Q: The target is p53 and DNA damage-regulated protein 1 from Allomyces macrogynus.

Target sequence: MASARRASPPANHSSAASTNQNAANTDEYLTALATAEQLVEDIAAAQRLLADLDRQRTANREALTHLRKASTPKTKGWMDLGGMLVRLETPQIIQRLLKDQETIDEESTKARNTIQAKFRALEQLQQSNAERARQFELRASQS

Starting nanobody, numbered sequentially: QVQLVESGGGLVQPGRSLRLSCAASGYTIGGGASAWYRQAPGKQRELVASIVGRGIILYADSVKGRFTISRDNGKNTVYLQMNSLKPEDTAVYYCNVNDDSYWGQGTQVTVSS

Predicted complex (target, then binder):
């Protein structure tokens, strides 16, 4: 589509409006690129959170397996709470870990949904940015 | 490849102390299950102490108050501080990580007059 040329003798409003619209279009394009960069960073952060949640889930599964196998009447359990070991019965420790696994599952689902939503937004924004870039180059080549 | 290198065993008199170390490579100790087991001749291997998850610790009744398990994630190492050693603590001590998946070769601890 046609773009404004600064050297053209203008109708008063058309020339001023074209110059302002080119500056506004450039600002919108640069803002859209910054938004896309933020979405990429947000997706990466959510992926790191999901990886950490996966590590926690695996560690809890290992702990549950160990507790079920290793707990006998001859063993006692403690939990480190705020730097102090607190005596807990093994069934209580197991129930805390099972609850933690439920929380981890919920947070993992949220993180996956966030990644999906932001990836979709990024795809839509990048399609629009590619279209804006083509329009920008068409205007530049008409200069 | 996972490797566990145990050290710190030896012969000591009753009442003395030893510190066992288990350095891991190829496996990250933090967050999972790390344990010390022991096996005396003619007996089954028994749990001595374990540290699992983010601060869950088990001790055998026979060692609580005398032994302390700890973990240094920066050095990827699990420790067993053994104080007030008794002749009945005599055994081969084994490091285990990832719940039965990886075992050290064992270190002999002998407590005798």
């Amino acid at each position: 589509m046609a773009s404004a040329r600064r050297a053209s003798p203008p109708a008063n409003h058309s020339s001023a409006a074209s110059t302002n619209q080119n500056a506004a279009n450039t600002d919108e394009y640069l803002t859209a690129l910054a938004t896309a960069e933020q979405l990429v960073e947000d997706i990466a952060a959510a992926q790191r959170l999901l990886a950490d949640l996966d590590r926690q889930r695996t560690a809890n599964r290992e702990a549950l397996t160990h507790l079920r196998k290793a707990s006998t009447p001859k063993t006692k359990g403690w939990m480190d709470l705020g730097g102090m070991l607190v005596r807990l019965e093994t069934p209580q420790i197991i129930q805390r870990l099972l609850k933690d696994q439920e929380t981890i599952d919920e947070e993992s689902t949220k993180a996956r949904n966030t990644i999906q939503a932001k990836f979709r937004a990024l795809e839509q924004l990048q399609q629009s940015n590619a279209e804006r870039a083509r329009q920008f180059e068409l205007r530049a080549s008409q200069s | 490849q996972v490797q566990l290198v145990e050290s710190g065993g030896g012969l000591v008199q009753p009442g003395r102390s030893l510190r066992l170390s288990c350095a891991a490579s190829g496996y990250t100790i933090g967050g999972g299950a790390s344990a010390w087991y022991r096996q005396a001749p003619g007996k089954q291997r028994e749990l001595v102490a374990s540290i699992v998850g983010r601060g869950i610790i088990l001790y055998a009744d026979s060692v609580k108050g005398r032994f302390t398990i700890s973990r240094d994630n920066g050095k990827n190492t699990v420790y067993l501080q053994m104080n007030s050693l008794k002749p009945e603590d005599t055994a081969v001590y084994y490091c285990n990580v990832n719940d039965d998946s990886y075992w050290g070769q064992g270190t002999q601890v002998t407590v005798s007059s």

A: Every structure and binding effect here comes from computation, not experiment.

Q: Is mutating the binder from A to R at position 35 and N to H at position 98 beneficial, detrimental or neutral?

A: Strongly detrimental, by prediction. A35 in CDR1 grazes target H66, and N98 in CDR3 grazes target E62. The mutant has no reliable docked structure, perhaps because arginine crowds the interface. The starting design remains the parent sequence.

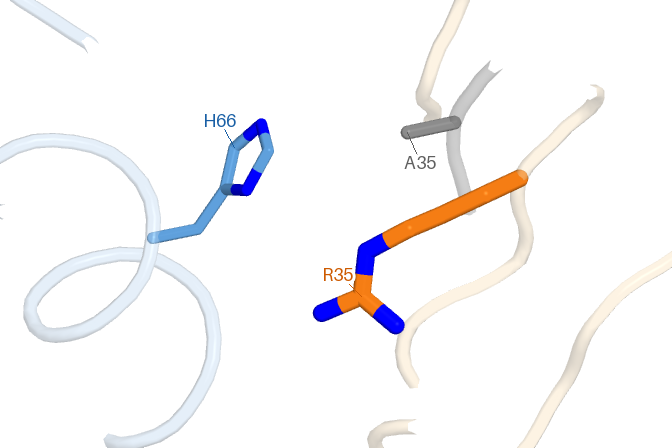
A to R at position 35 near target H66, with the old side chain gray, the new orange and target residues blue. Each close-up shows one of several predicted models, with close polar atoms joined by dashes; the text goes by what most predictions agree on, which may be fewer bonds.

Q: G to L at position 31, S to L at position 50 and D to H at position 100: good idea or bad?

A: Bad; predicted binding drops sharply. No dependable complex emerges. Leucine cannot supply S50's side-chain hydrogen bond to target H66, and histidine cannot replace D100's salt bridge to target K69. Either loss could matter.

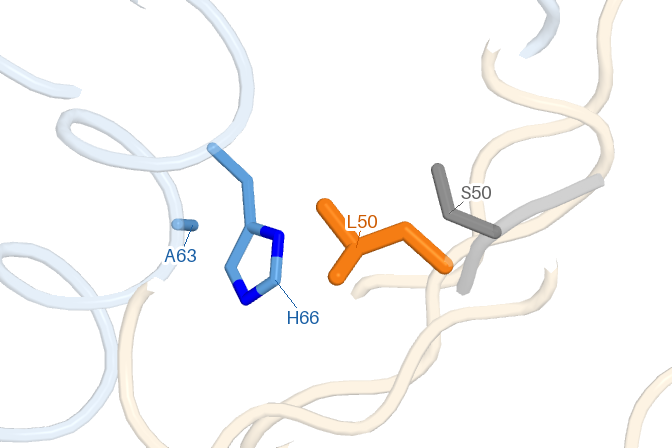
S to L at position 50, with target A63 and H66.

Q: Are A to V at position 33 and N to G at position 98 neutral together?

A: No, they are predicted to be beneficial, and both enter the parent sequence. A33 rests against target H66; valine also reaches target E62 and A63, and its backbone hydrogen-bonds to E62. G98 still only brushes E62. A snugger fit against the helix is plausible, though neither mutation is tested alone.

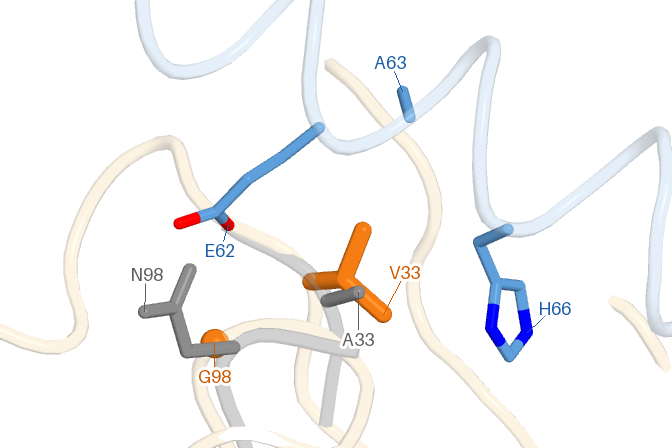
A to V at position 33 and N to G at position 98, with target E62, A63 and H66.

Q: Would you expect D to N at position 99 and D to L at position 100 to destabilise the complex?

A: Yes, it is likely destabilised. Both CDR3 aspartates form salt bridges with target K69, which uncharged replacements cannot. N99 also trades hydrogen bonds to target H66 for one to the backbone of target E62.

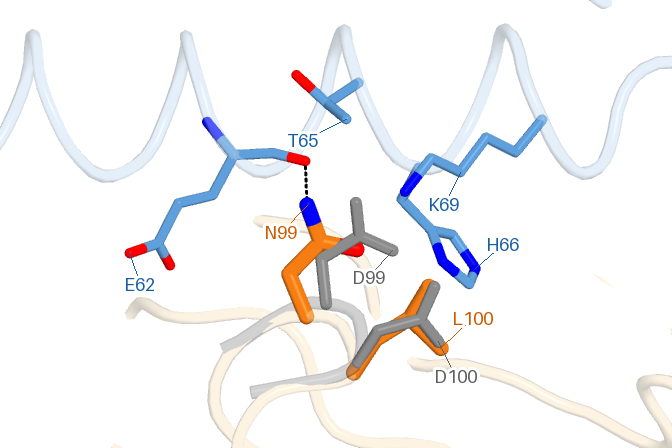
D to N at position 99 and D to L at position 100, with target H66 and K69.

Q: What is the expected outcome of R to P at position 54?

A: Probably improved binding, so proline joins the parent sequence. The CDR2 arginine only skims target Q56, and proline makes no lasting contact, while binder Y59 gains packing against target L85. Proline may stiffen the loop in a useful shape.

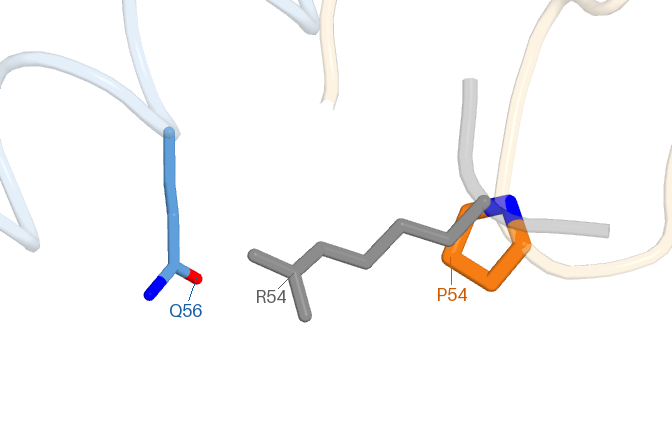
R to P at position 54, with target Q56.

Q: Which label fits Y to H at position 27, S to L at position 50 and Y to W at position 59?

A: Strongly detrimental, in the model. H27 loses a faint contact with target E62. L50 touches target H66 without serine's hydrogen bond. W59 still meets target W78 but loses the backbone bond to target K76, as does binder D61 with target K74, suggesting a loosened strand pairing.

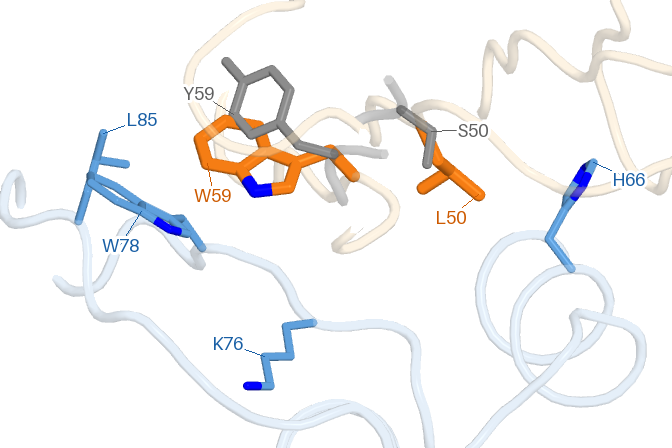
Y to W at position 59 and S to L at position 50, with target H66, K76 and W78.

Q: Good or bad for binding: S to T at position 50 and G to N at position 98?

A: Bad; computed affinity falls. Threonine keeps a hydroxyl yet loses the hydrogen bond to target H66, and N98 has no persistent contact. The binder shifts, pulling V33 off target E62 and A63. Even an extra methyl may fit poorly at 50.

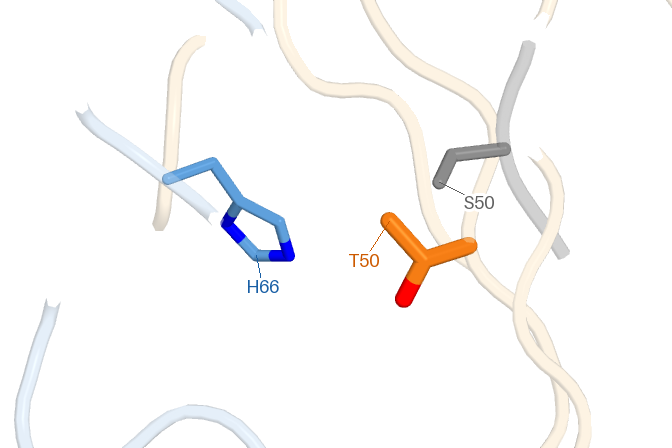
S to T at position 50, with target H66.

Q: Is it neutral to combine G to N at position 31, Y to I at position 59 and D to N at position 100?

A: No, it is predicted to be detrimental. Position 31 still grazes target A59. I59 keeps the backbone bond to target K76 and contact with target W78, but leaves target L85. N100 forfeits the salt bridge to target K69, a plausible cost.

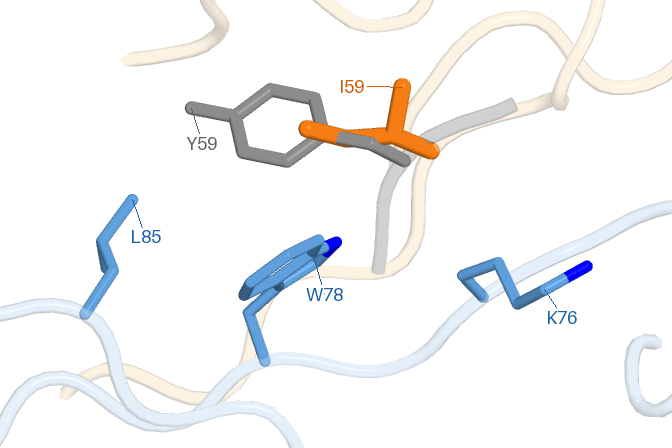
Y to I at position 59, with target K76, W78 and L85.

Q: Would G to L at position 31, G to N at position 55 and I to L at position 57 destabilise the complex?

A: No, stability likely stays about the same, and the parent sequence is kept. L31 remains peripheral. Positions 55 and 57 retain backbone bonds to target D80 and W78, which different side chains can support. N55 adds contact with D80, while binder V33 and Y59 lose some packing.

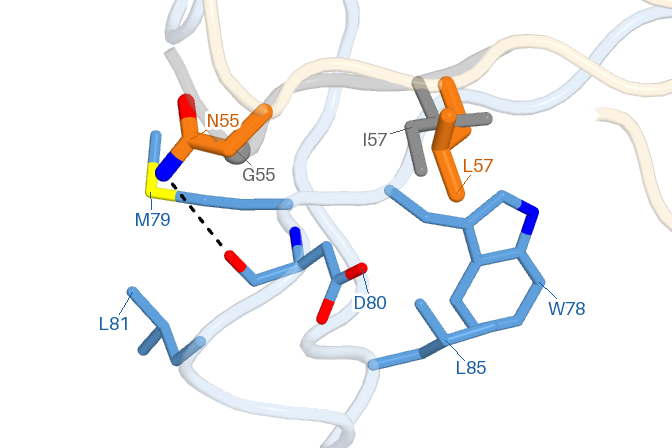
I to L at position 57 and G to N at position 55, with target W78 and D80.

Q: What should S to R at position 50 do?

A: Probably diminish binding severely, with no credible complex predicted. Serine sits against target H66 and hydrogen-bonds to it; long, charged arginine presumably cannot fit there.

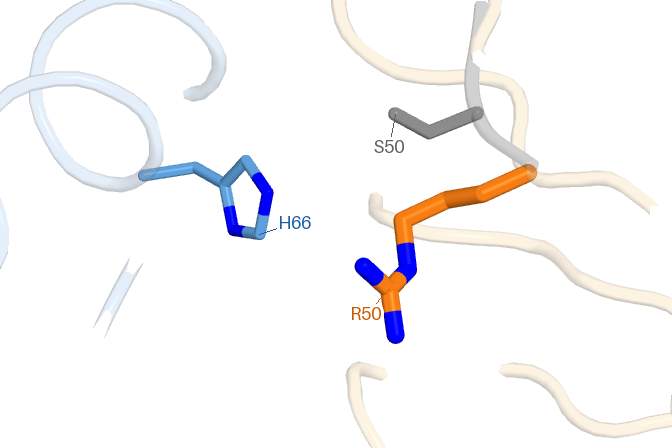
S to R at position 50, with target H66.

Q: How would you label G to S at position 30, G to Y at position 31 and V to I at position 52?

A: Strongly detrimental, as modelled. S30 stays clear of the target, Y31 reaches target R55, and I52 adds target H66 to valine's contacts with target A63 and L67. However, binder V33, L47 and Y59 lose packing, so the added bulk may displace neighbours.

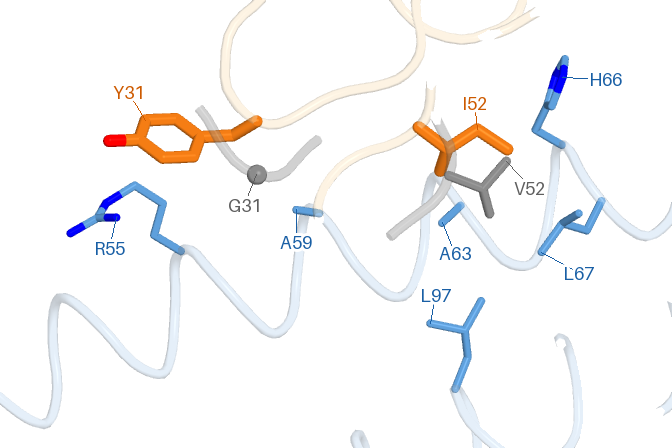
V to I at position 52 and G to Y at position 31, with target R55, A63, H66 and L67.

Q: Y to W at position 59 alone: good idea or bad?

A: Bad; predicted affinity plunges. Tryptophan keeps the backbone bond to target K76 and packing against target W78, losing only target L85. That hardly explains so large a drop.

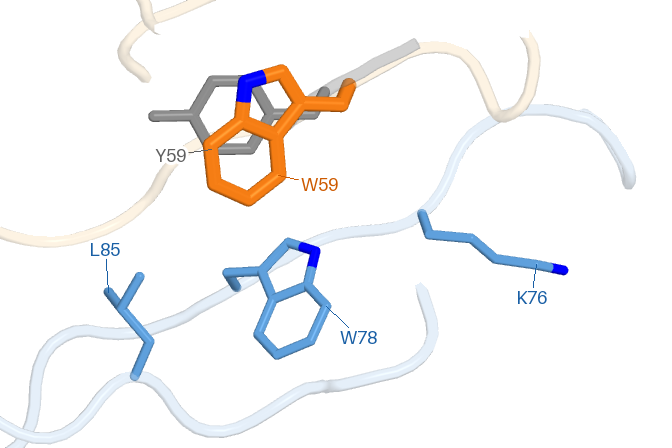
Y to W at position 59, with target K76, W78 and L85.

Q: Are G to M at position 32 and V to K at position 33 neutral?

A: No, the prediction is strongly detrimental. M32 merely brushes target E62. K33 forms no salt bridge with that glutamate and loses valine's contact with target A63, while binder D99 comes away from target H66. Long side chains seem ill-suited here.

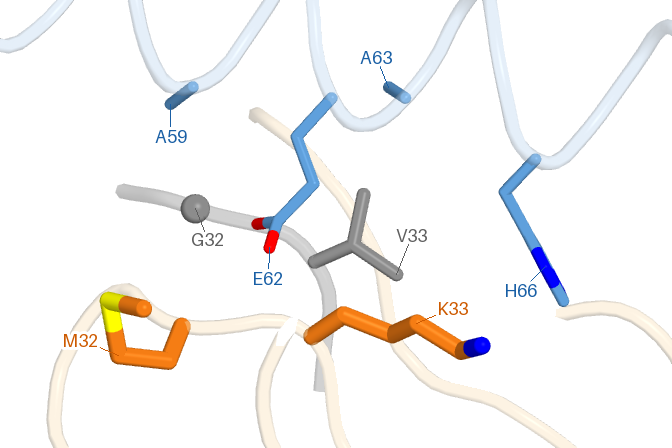
V to K at position 33 and G to M at position 32, with target E62, A63 and H66.

Q: Would G to I at position 55, Y to E at position 59 and D to W at position 99 destabilise the complex?

A: Yes, probably severely; no trustworthy arrangement is found. The mutations remove the ring lying against target W78 and the aspartate engaging target H66 and K69, and put a branched residue beside target D80. Their effects cannot be separated.

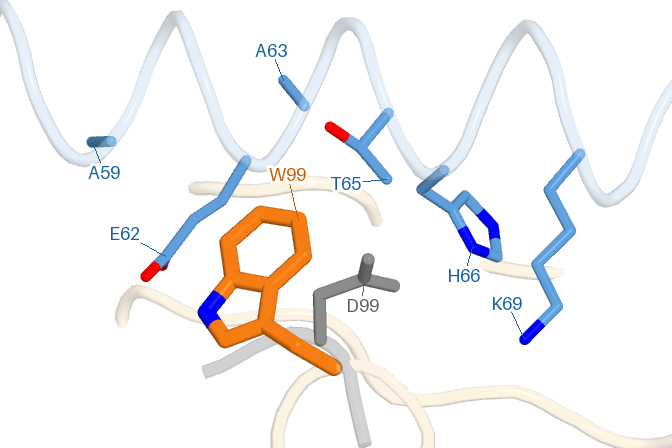
D to W at position 99, with target H66 and K69.

Q: What is expected from V to S at position 33, V to N at position 52 and G to K at position 98?

A: Probably much weaker binding, with no convincing complex. Both valines cover target A63, and V52 also meets target L67. Polar replacements likely suit that nonpolar patch poorly.

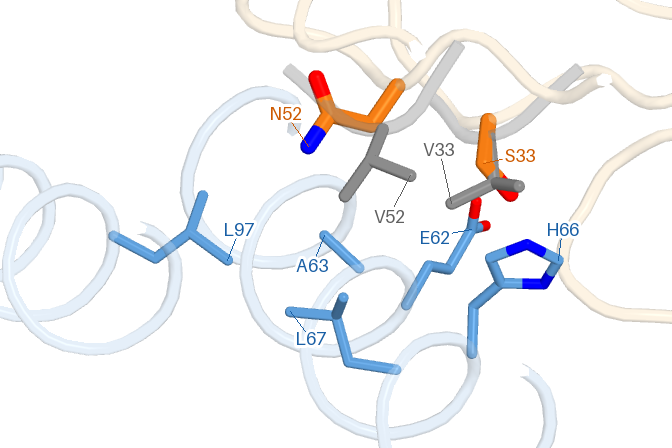
V to S at position 33 and V to N at position 52, overlaid on the parent's pose, with target A63 and L67.

Q: Which label suits V to H at position 33 and G to Y at position 98?

A: Strongly detrimental, by prediction, and the docking is unreliable. Two rings replace small residues beside target E62, possibly overfilling the space against the helix.

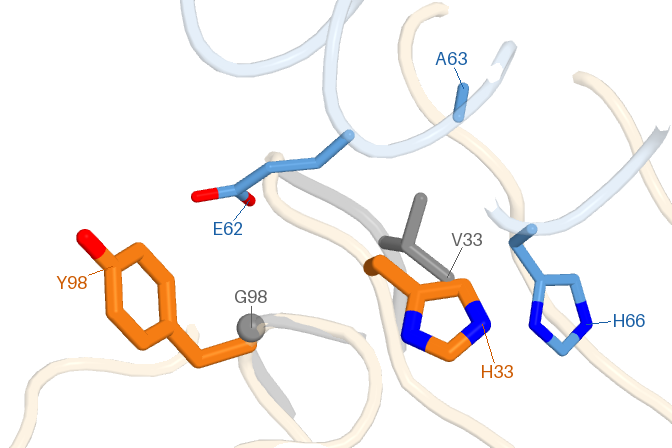
V to H at position 33 and G to Y at position 98, with target E62, A63 and H66.

Q: Good or bad: Y to F at position 27, G to D at position 98 and D to E at position 100?

A: Bad; modelled binding falls steeply. E100 preserves the salt bridge to target K69, and F27 loses only a glancing contact. D98, however, puts negative charge near target E62, suggesting repulsion.

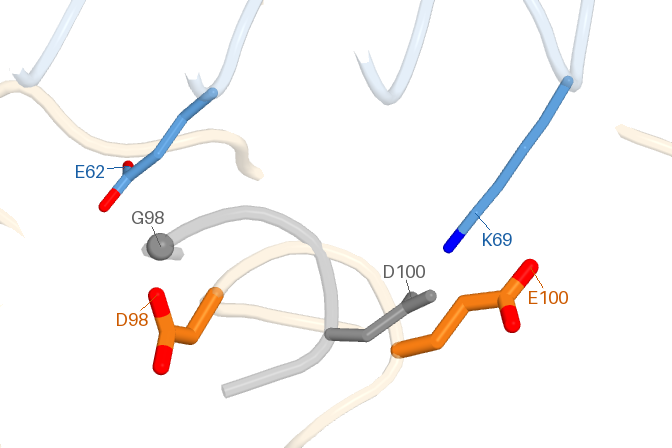
D to E at position 100 and G to D at position 98, with target E62 and K69.

Q: Are G to T at position 53, G to N at position 55 and I to F at position 57 neutral?

A: No, they are predicted to be beneficial, and all are kept. T53 gains light contact with target A63 and L97. N55 and F57 preserve the backbone bonds to target D80 and W78, and F57 reaches target L85 as binder Y59 leaves it. The ring may cover that leucine better, but no mutation is isolated.

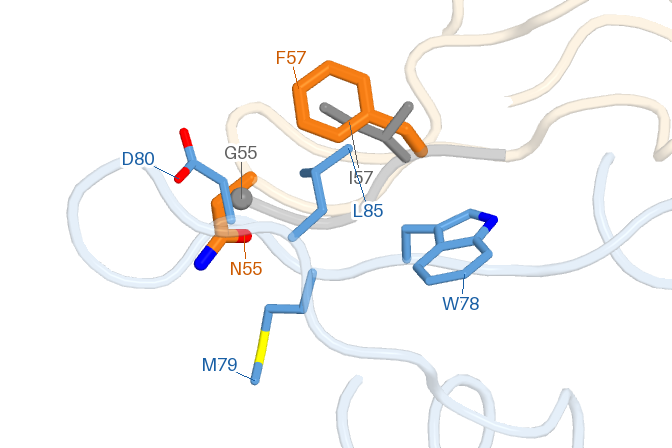
I to F at position 57 and G to N at position 55, with target W78, D80 and L85.

Q: Which design is best overall?

A: That one, with a confidently modelled interface and far better predicted binding than the start. It carries V33, T53, P54, N55, F57 and G98.

Final sequence: QVQLVESGGGLVQPGRSLRLSCAASGYTIGGGVSAWYRQAPGKQRELVASIVTPNIFLYADSVKGRFTISRDNGKNTVYLQMNSLKPEDTAVYYCNVGDDSYWGQGTQVTVSS

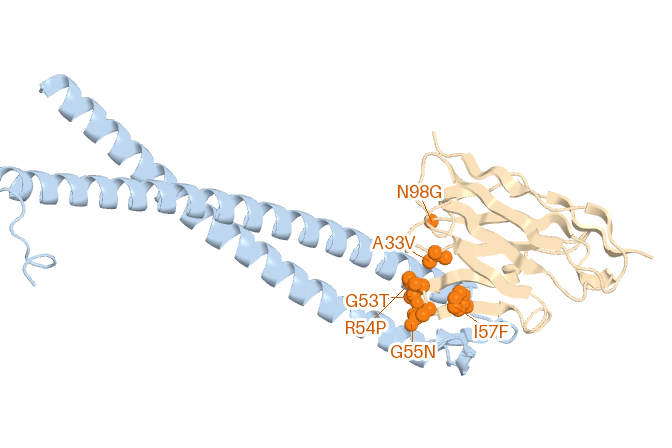
The final complex, target pale blue and binder pale orange, with changed side chains as orange spheres.

Q: What does this target want from a binder?

A: The predictions favor backbone pairing of binder positions 55, 57, 59 and 61 with target D80, W78, K76 and K74. Along that strand they favor proline at 54, hydrophobic residues at 56 to 58, tyrosine at 59, and aspartate at 61 opposite target K76. Against the helix, they favor compact valines at 33 and 52 over target A63, serine at 50 bonding to target H66, glycine at 98, and aspartates at 99 and 100 facing target K69.

They disfavor arginine at 50 and tryptophan at 59. From combined mutations, and so less certainly, they also disfavor other replacements at 50, bulky or polar residues at 33, negative charge near target E62, and losing the salt bridges to target K69.